# Fitting a minibinder to a nuclear transport factor 2 family protein

A surface that mixes greasy side chains with charged ones poses two problems at once. A binder must shield the former from water while leaving the latter with suitable partners. The target here, a nuclear transport factor 2 family protein from a Chloroflexota bacterium, presented such a surface, much of it in loops.

Target sequence: MPMMTVRGRVQGTRTARASEGVAMSEHPNVALVRRGYEAFANGDAETLAELIAEDAVWHVGGRNLFTDTYRGREAIFTYFRKLRDFTNETIAVEVHDVLANDEHAVALVHMTGRRARNELDSLATTSFHMRDGRVTEAWTFHENQYAADEFFSYRKHSQDRMP

Starting binder, 88 residues: MANKKLSPEERKKAIEELQEMLEDPEPEDVEAIRALLKFFKENPNPAILDLLAMDKDEFVEKYNVPEERKTDIQDRAEDILVEEGIIN

Structure prediction before any mutation:
């Protein structure tokens, strides 16, 4: 390789490459996503309708009762209500962090809930597509999808309860 | 397994099994069996999640049960469906 064409390699330690540090304000989509989680926690459907596009798509993965692709705001809100009812209103989402740019957001969350003697206690990540200050598409990923699937499925009959 | 609707054949079989259970039921199961029968009879294409995630006030009114009994009856209904092989 011609040594005369190597830019920046001659002094890889030069602070000129690090001198571009710029204090960045929080992206507006971070605040939008945080507002969405607050609205979910409060059952504030009016605010959620402002933040989720009418034709949004929610991809719920895994192999459980809720696994589906929910198309449109009405289907998504029905899914949210069923989550609350299935968990006897104990489903809760604590936001640890939100990262965003113009087109994407990622929320790092802690999800909890109870159903009978079963508990959900899962770290999760939700990825969002964003456009014009609204969520247009979402995916949720659990740290332990097997445990999440078990919680969101029919309870298994214990064969070992017999003598 | 994703939330699926029972086929007409599965629904009919479930109703028949539940009706048979009602002929000599365990006393603690009567409310759950009746709730299941009403649910299946009223829904030509029943999706079980609709029962398991039913709003509390709707459940109490539709099945004529005390509010404090909803969770127990709902849980027992789920167990019956699993035990009888209606769901897996």
């Amino acid at each position: 390789m011609p040594m005369m064409t190597v830019r920046g390699r001659v002094q890889g330690t030069r602070t000129a490459r690090a001198s571009e540090g710029v204090a960045m304000s929080e992206h507006p989509n971070v605040a939008l996503v945080r507002r969405g989680y607050e609205a979910f926690a409060n059952g504030d459907a009016e605010t959620l309708a402002e933040l989720i596009a009418e034709d949004a798509v929610w991809h719920v993965g895994g192999r459980n009762l809720f696994t589906d692709t929910y198309r449109g705001r009405e289907a998504i809100f029905t899914y949210f209500r069923k989550l609350r009812d299935f968990t006897n209103e104990t489903i809760a989402v604590e936001v640890h962090d939100v990262l965003a740019n113009d087109e994407h957001a990622v929320a790092l969350v802690h999800m909890t809930g109870r159903r009978a003697r079963n508990e959900l206690d899962s770290l999760a990540t939700t990825s969002f597509h964003m456009r014009d200050g609204r969520v247009t598409e979402a995916w949720t990923f659990h740290e332990n999808q097997y445990a999440a699937d078990e919680f969101f499925s029919y309870r298994k009959h214990s064969q070992d309860r017999m003598p | 397994m994703a939330n699926k609707k029972l086929s007409p054949e599965e629904r009919k079989k479930a109703i028949e099994e539940l009706q048979e259970m009602l002929e000599d039921p365990e006393p603690e199961d009567v409310e759950a069996i009746r709730a299941l029968l009403k649910f299946f009879k009223e829904n030509p294409n029943p999706a079980i999640l609709d029962l398991l995630a039913m709003d509390k006030d709707e459940f109490v009114e539709k099945y004529n049960v005390p509010e404090e009994r909803k969770t127990d009856i709902q849980d027992r209904a789920e167990d019956i469906l699993v035990e009888e092989g209606i769901i897996n």

All structures and binding outcomes were computed, and none was measured. Each candidate carried one or more changes to the current lead, the best binder so far, and was compared with it.

## Helix 3 and the loop beyond it

The first candidate combined M1V, L49Y and V82F. The binder's M1 had made backbone hydrogen bonds with the target's R63 and L65. L49, in helix 3, had rested against the target's L65, F66 and F86, and V82, in helix 5, against its H157. With these changes introduced, predicted affinity fell sharply. No reliable bound structure emerged. Two new aromatic rings may have crowded the interface, but no single change could be blamed.

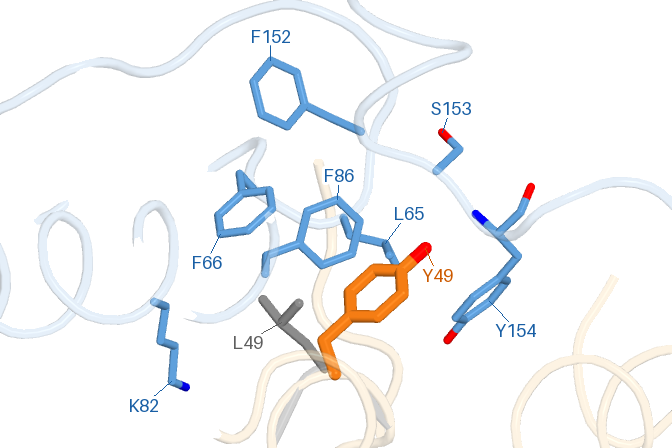
L49Y overlaid on the earlier pose near target L65, F66 and F86, with the old side chain gray, the new one orange and target residues blue. Dashes in these pictures mark polar contacts in a single prediction; the description keeps to bonds found in a majority of the models.

D55P altered a binder loop where an aspartate lay close to the target's D85. Relative to the current lead, predicted binding improved, and D55P was carried forward. The proline packed against D85, while the binder's K70 gained a hydrogen bond to target N88, and its T71 and D75 gained packing on target A116. Removing the repulsion between two acids probably helped, and proline may also have stiffened the loop.

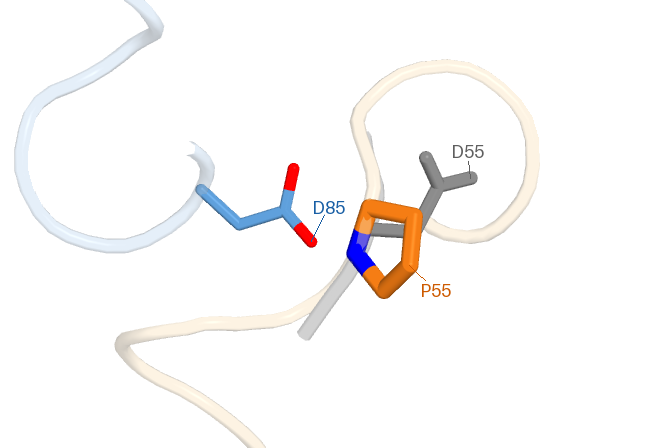
D55P beside target D85.

## The arginines and the hydrophobic patch

E78K reversed a charge in helix 5. The glutamate had formed salt bridges with the target's R115 and R155 and a hydrogen bond to the R155 backbone. The change was predicted to reduce affinity greatly. The complex could not be modelled with confidence, plausibly because lysine brought positive charge up against two arginines.

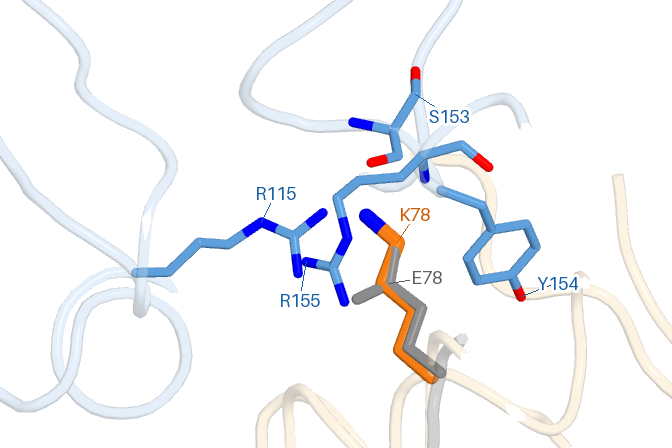
E78K overlaid on the earlier pose near target R115 and R155.

The next candidate joined L49V, L52W and E78W. L49 and L52 had together covered the target's L65, F66, F86 and Y154, while E78 had paired with the arginines. Modelled affinity dropped steeply, and no dependable pose was found. The tryptophans might have been too bulky, but their effects could not be separated from that of valine.

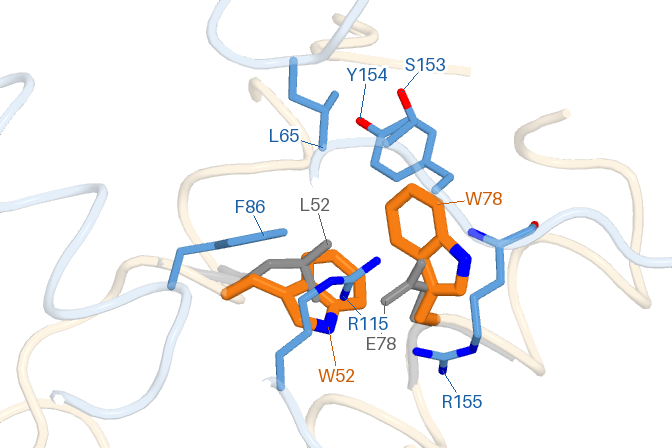
E78W and L52W overlaid on the earlier pose near target F86, R115, Y154 and R155.

L49V was then tried alone, shortening the leucine that touched target L65, F66 and F86. Predicted binding deteriorated severely, again without a credible complex. Valine branches close to the backbone and may have covered the patch poorly in this setting. The previous loss therefore did not require the tryptophans.

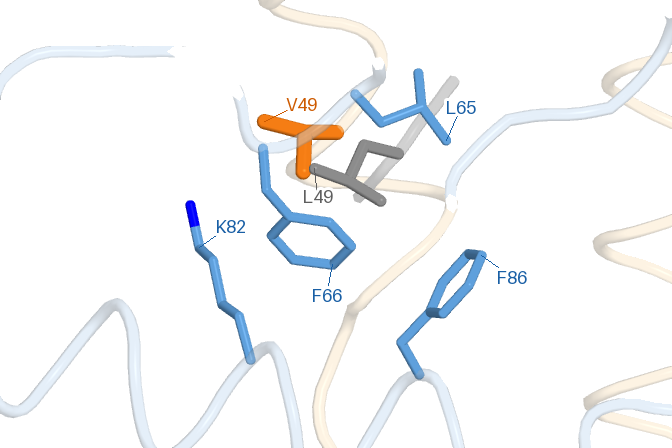
L49V near target L65, F66 and F86.

P55Y and D75W came together. P55 had leaned on the target's D85, while D75, in helix 5, had touched its A116 and formed salt bridges with R117 and R155. The pair was predicted to weaken binding greatly, and the binder's placement became uncertain. Losing an acid beside the arginines was one possible cause, and losing the proline another.

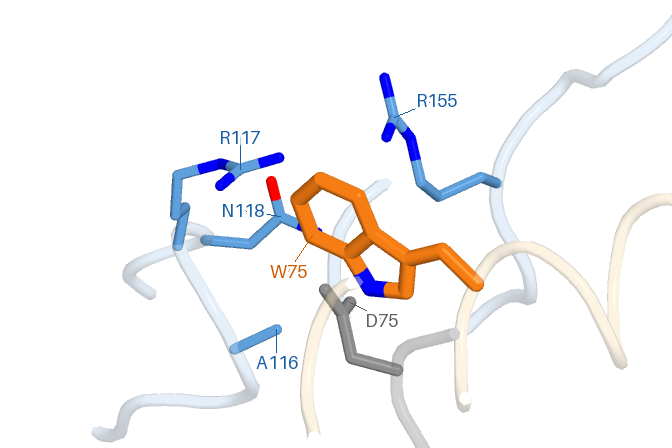
D75W near target A116, R117 and R155.

L52A and E78F replaced the leucine lying on target F86 and Y154 and the glutamate paired with target R115 and R155. With both introduced, computed affinity fell. The binder shifted, and F78 packed on Y154 in place of the salt bridges. A52 still touched F86 and made a backbone hydrogen bond to R115, but the binder's I48 lost Y154 and its L49 lost F86. Thinner coverage of these rings probably contributed.

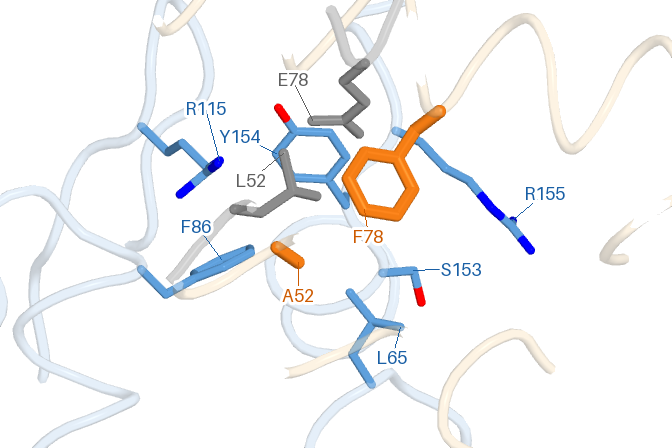
E78F and L52A near target F86, R115, Y154 and R155.

L52A alone trimmed the same leucine on target F86 and Y154. Against the current lead, predicted binding deteriorated. Alanine again touched F86 and hydrogen bonded through the backbone to R115, but did not reach Y154, and the binder's L49 again left F86. Leucine thus seemed to support packing across both rings. Because the paired candidate had suffered a broadly similar loss, a neutral ring at position 78 appeared less disruptive than lysine.

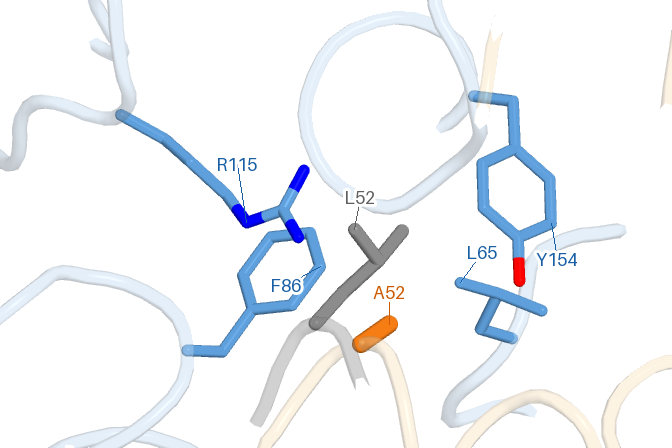
L52A near target F86, R115 and Y154.

## The edges and center of the interface

V82T exchanged a methyl group for a hydroxyl where helix 5 met the target's H157. It was predicted to reduce affinity markedly. Threonine only grazed target R155 and H157, and the binder's K70 lost its hydrogen bond to target N88. Since valine and threonine are similar in shape, the result suggested a preference for a nonpolar surface here.

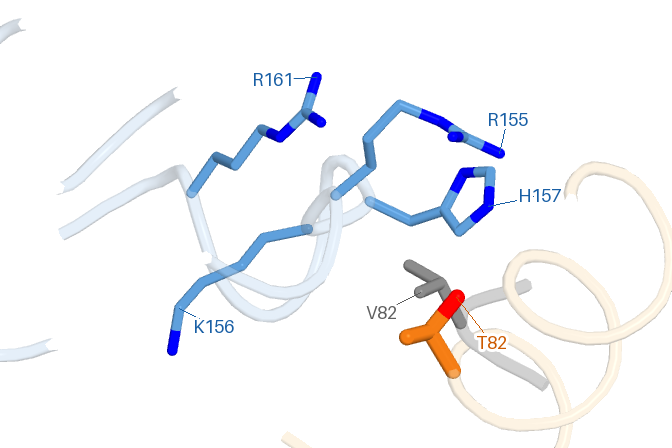
V82T near target R155 and H157.

Another candidate combined N3M, L52F and D75Q. N3 had brushed the target's L65 and K82, L52 had packed on its F86 and Y154, and D75 had paired with its R117 and R155. Predicted affinity fell a long way. M3 scarcely met L65, F52 kept only F86, and Q75 made glancing contacts without salt bridges. The binder's E78 also lost its bridge to R155, and D79 lost those to R117 and R155. Neutralizing D75 may have unsettled the charged network, although the change was not isolated.

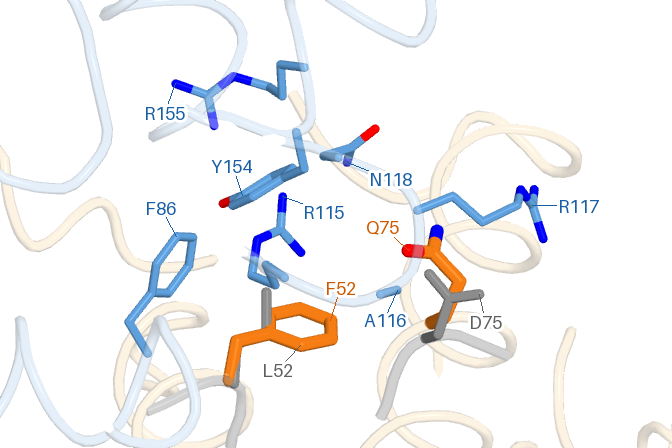
D75Q and L52F near target F86, R117, Y154 and R155.

A53E and E83Q were tested together. A53, in helix 3, had sat against the target's K82 and F86, whereas E83, in helix 5, had only skimmed its H157. Modelled binding deteriorated sharply, leaving no trustworthy pose. A carboxylate pressed against F86 would be costly to strip of water, which made A53E the likelier, though unproven, cause.

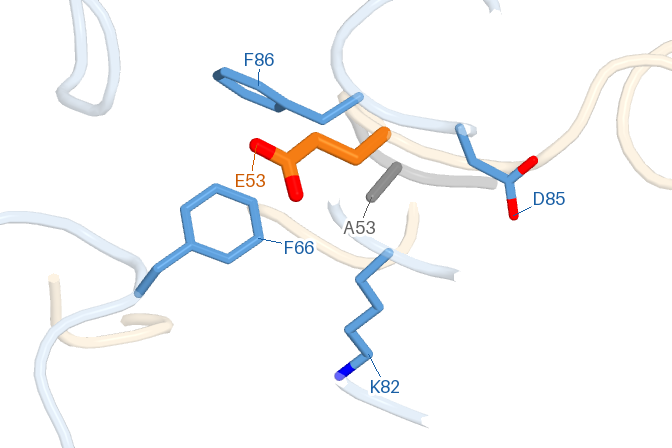
A53E overlaid on the earlier pose near target K82, D85 and F86.

A2L was paired with L49V. A2, in the N-terminal loop, had touched target L65, and L49 had spanned target L65, F66 and F86. The combination was predicted to reduce affinity greatly. Both new residues packed on L65, but V49 missed the phenylalanines. The binder's T71 also lost target A116, and its V82 lost target H157. The larger residue at position 2 apparently did not make up for the shorter one at 49.

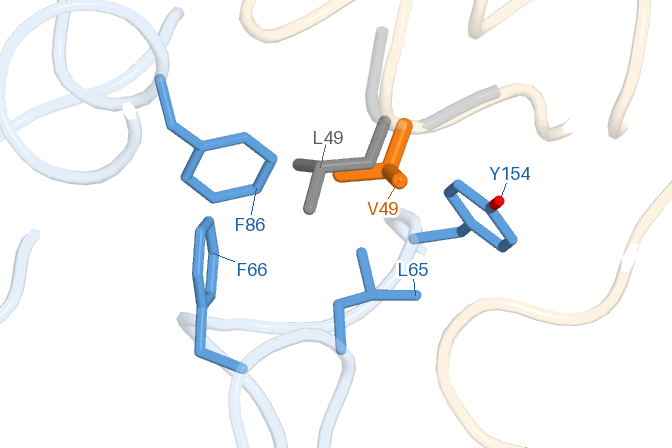
L49V near target L65, F66, F86 and Y154.

A2I and A53G enlarged the alanine on target L65 and removed the methyl group resting on target K82 and F86. With these introduced, computed affinity fell steeply, and no convincing complex was obtained. Glycine could have cost both packing and helix stability, but a contribution from isoleucine could not be excluded.

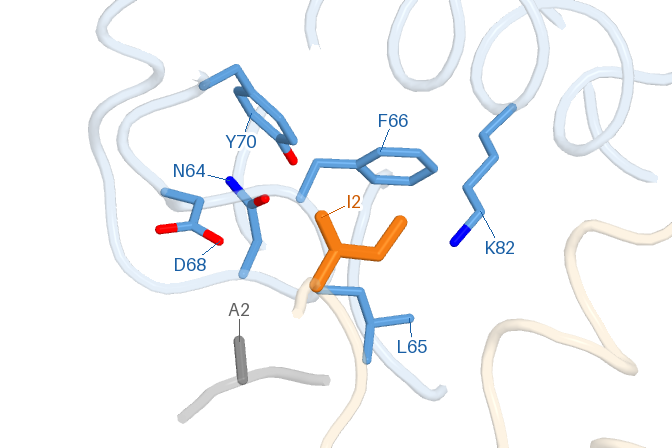
A2I overlaid on the earlier pose near target N64, L65 and F66.

L49F and M54T altered the leucine on target L65, F66 and F86 and a loop methionine that hardly reached target D85. Predicted binding deteriorated greatly. F49 kept all those partners and added target K82, while T54 remained marginal, but the binder's A53 lost F86. The ring may have displaced its neighbor, although the contacts did not explain so large a loss.

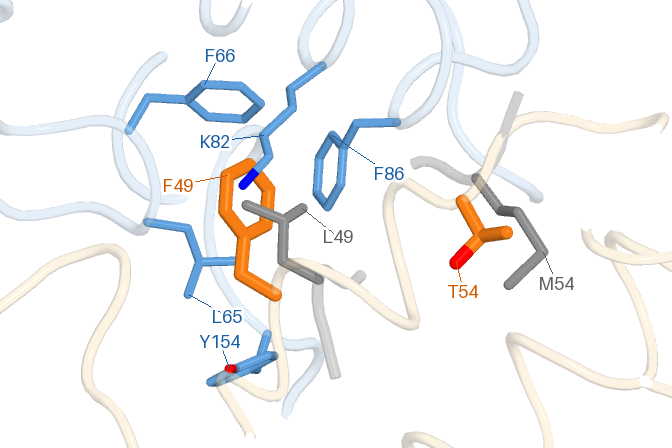
L49F and M54T near target L65, F66, K82 and F86.

## Around L65, A116 and Y154 of the target

L49V was next combined with T71S. L49 had covered target L65, F66 and F86, while T71, in helix 5, had packed on target N88 and A116 and hydrogen bonded to N88. The pair was predicted to enhance affinity, and both changes entered the current lead. V49 touched L65 and made a backbone hydrogen bond to target Y154, and S71 hydrogen bonded to the A116 backbone. Since L49V alone had fared badly in the same parent, serine made the difference in this background, perhaps by letting the binder seat differently. T71S was never tested alone.

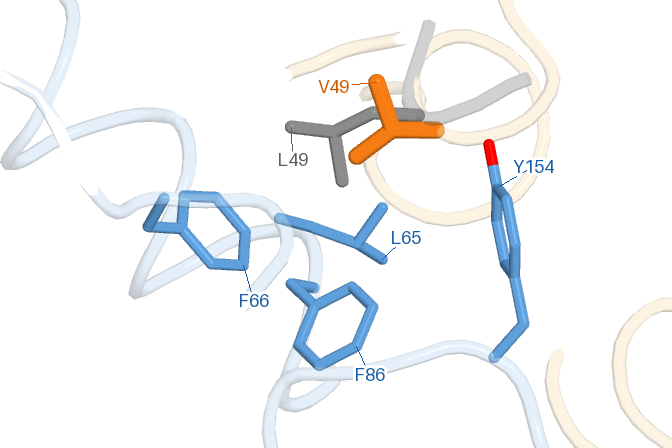
L49V near target L65, F66, F86 and Y154.

A2L, N3G and E83N followed. In this lead, A2 and N3 only brushed the target's N64 and L65, respectively, and E83 had no consistent partner. Predicted affinity rose, and all three changes were kept. L2 formed a backbone-to-backbone hydrogen bond with L65, while G3 lightly touched target L65 and Y154, and N83 grazed target H157. Glycine's flexibility may have helped the N-terminus settle, but credit belonged to the set.

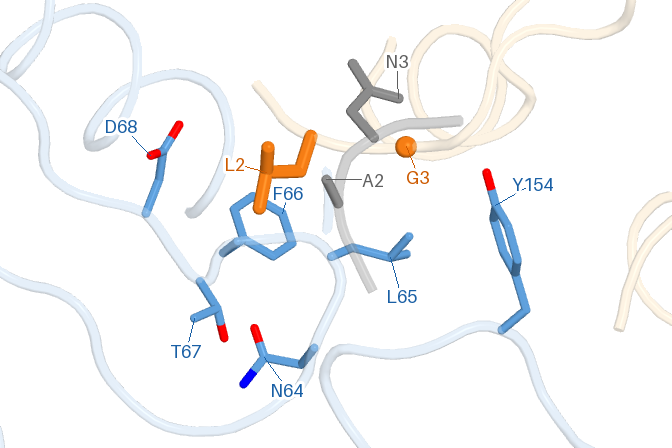
A2L and N3G near target N64, L65 and Y154, with the old binder overlaid on the new pose.

A53R and E78K placed positive charges where alanine had touched target F86 and glutamate had paired with target R115 and R155. Relative to the current lead, predicted binding deteriorated severely, with no reliable pose. E78K had done as much alone in an earlier lead, so repulsion could account for the result, leaving the effect of A53R unknown.

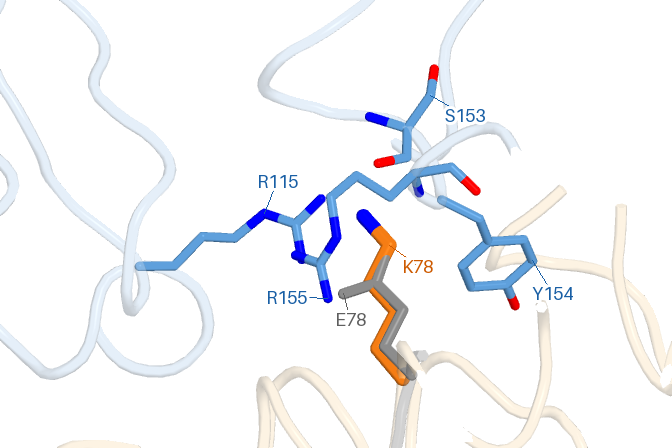
E78K overlaid on the earlier pose near target R115 and R155.

V49G removed the side chain that by then packed on target L65 and Y154. It was predicted to reduce affinity greatly, and no bound arrangement could be assigned with confidence. Glycine probably left a gap at the patch and loosened helix 3.

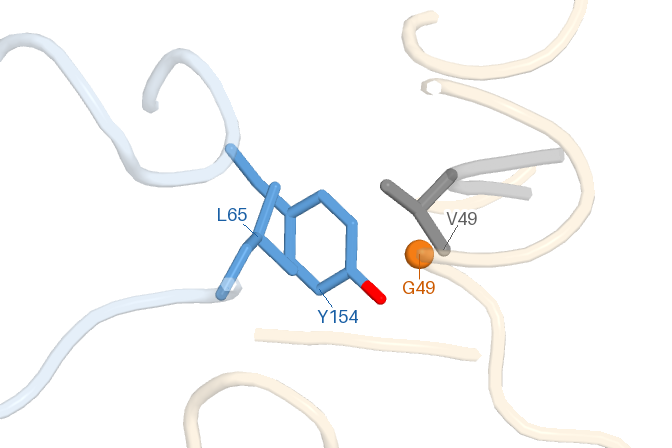
V49G near target L65 and Y154.

## What the target wants

The best design carried A2L, N3G, L49V, D55P, T71S and E83N. It had a confidently modelled interface and was predicted to bind far better than the starting binder.

Final sequence: MLGKKLSPEERKKAIEELQEMLEDPEPEDVEAIRALLKFFKENPNPAIVDLLAMPKDEFVEKYNVPEERKSDIQDRAEDILVNEGIIN

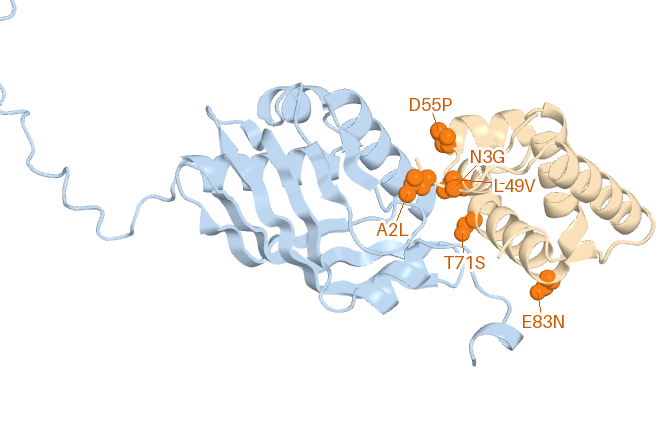
The final complex, with the target pale blue, the binder pale orange and side chains that differ from the start shown as orange spheres.

The predictions favored modest aliphatic side chains on helix 3, with I48, V49, L52 and A53 covering the target's L65, F86 and Y154. Position 52 did best with leucine and 53 with alanine, while valine at 49 was favored only alongside serine at 71. On helix 5, the favored designs kept the acids D75, E78 and D79 facing the target's R115, R117 and R155, and nonpolar V82 against its H157. At the margins, they placed proline at 55 beside the target's D85, and used L2 and S71 to hydrogen bond with the target backbone.

The predictions argued against lysine at 78, an acid at 55, threonine at 82, alanine at 52 and glycine at 49. Every candidate that added an aromatic ring or replaced A53 or D75 also lost predicted affinity, although those changes always came with others and so offer weaker warnings.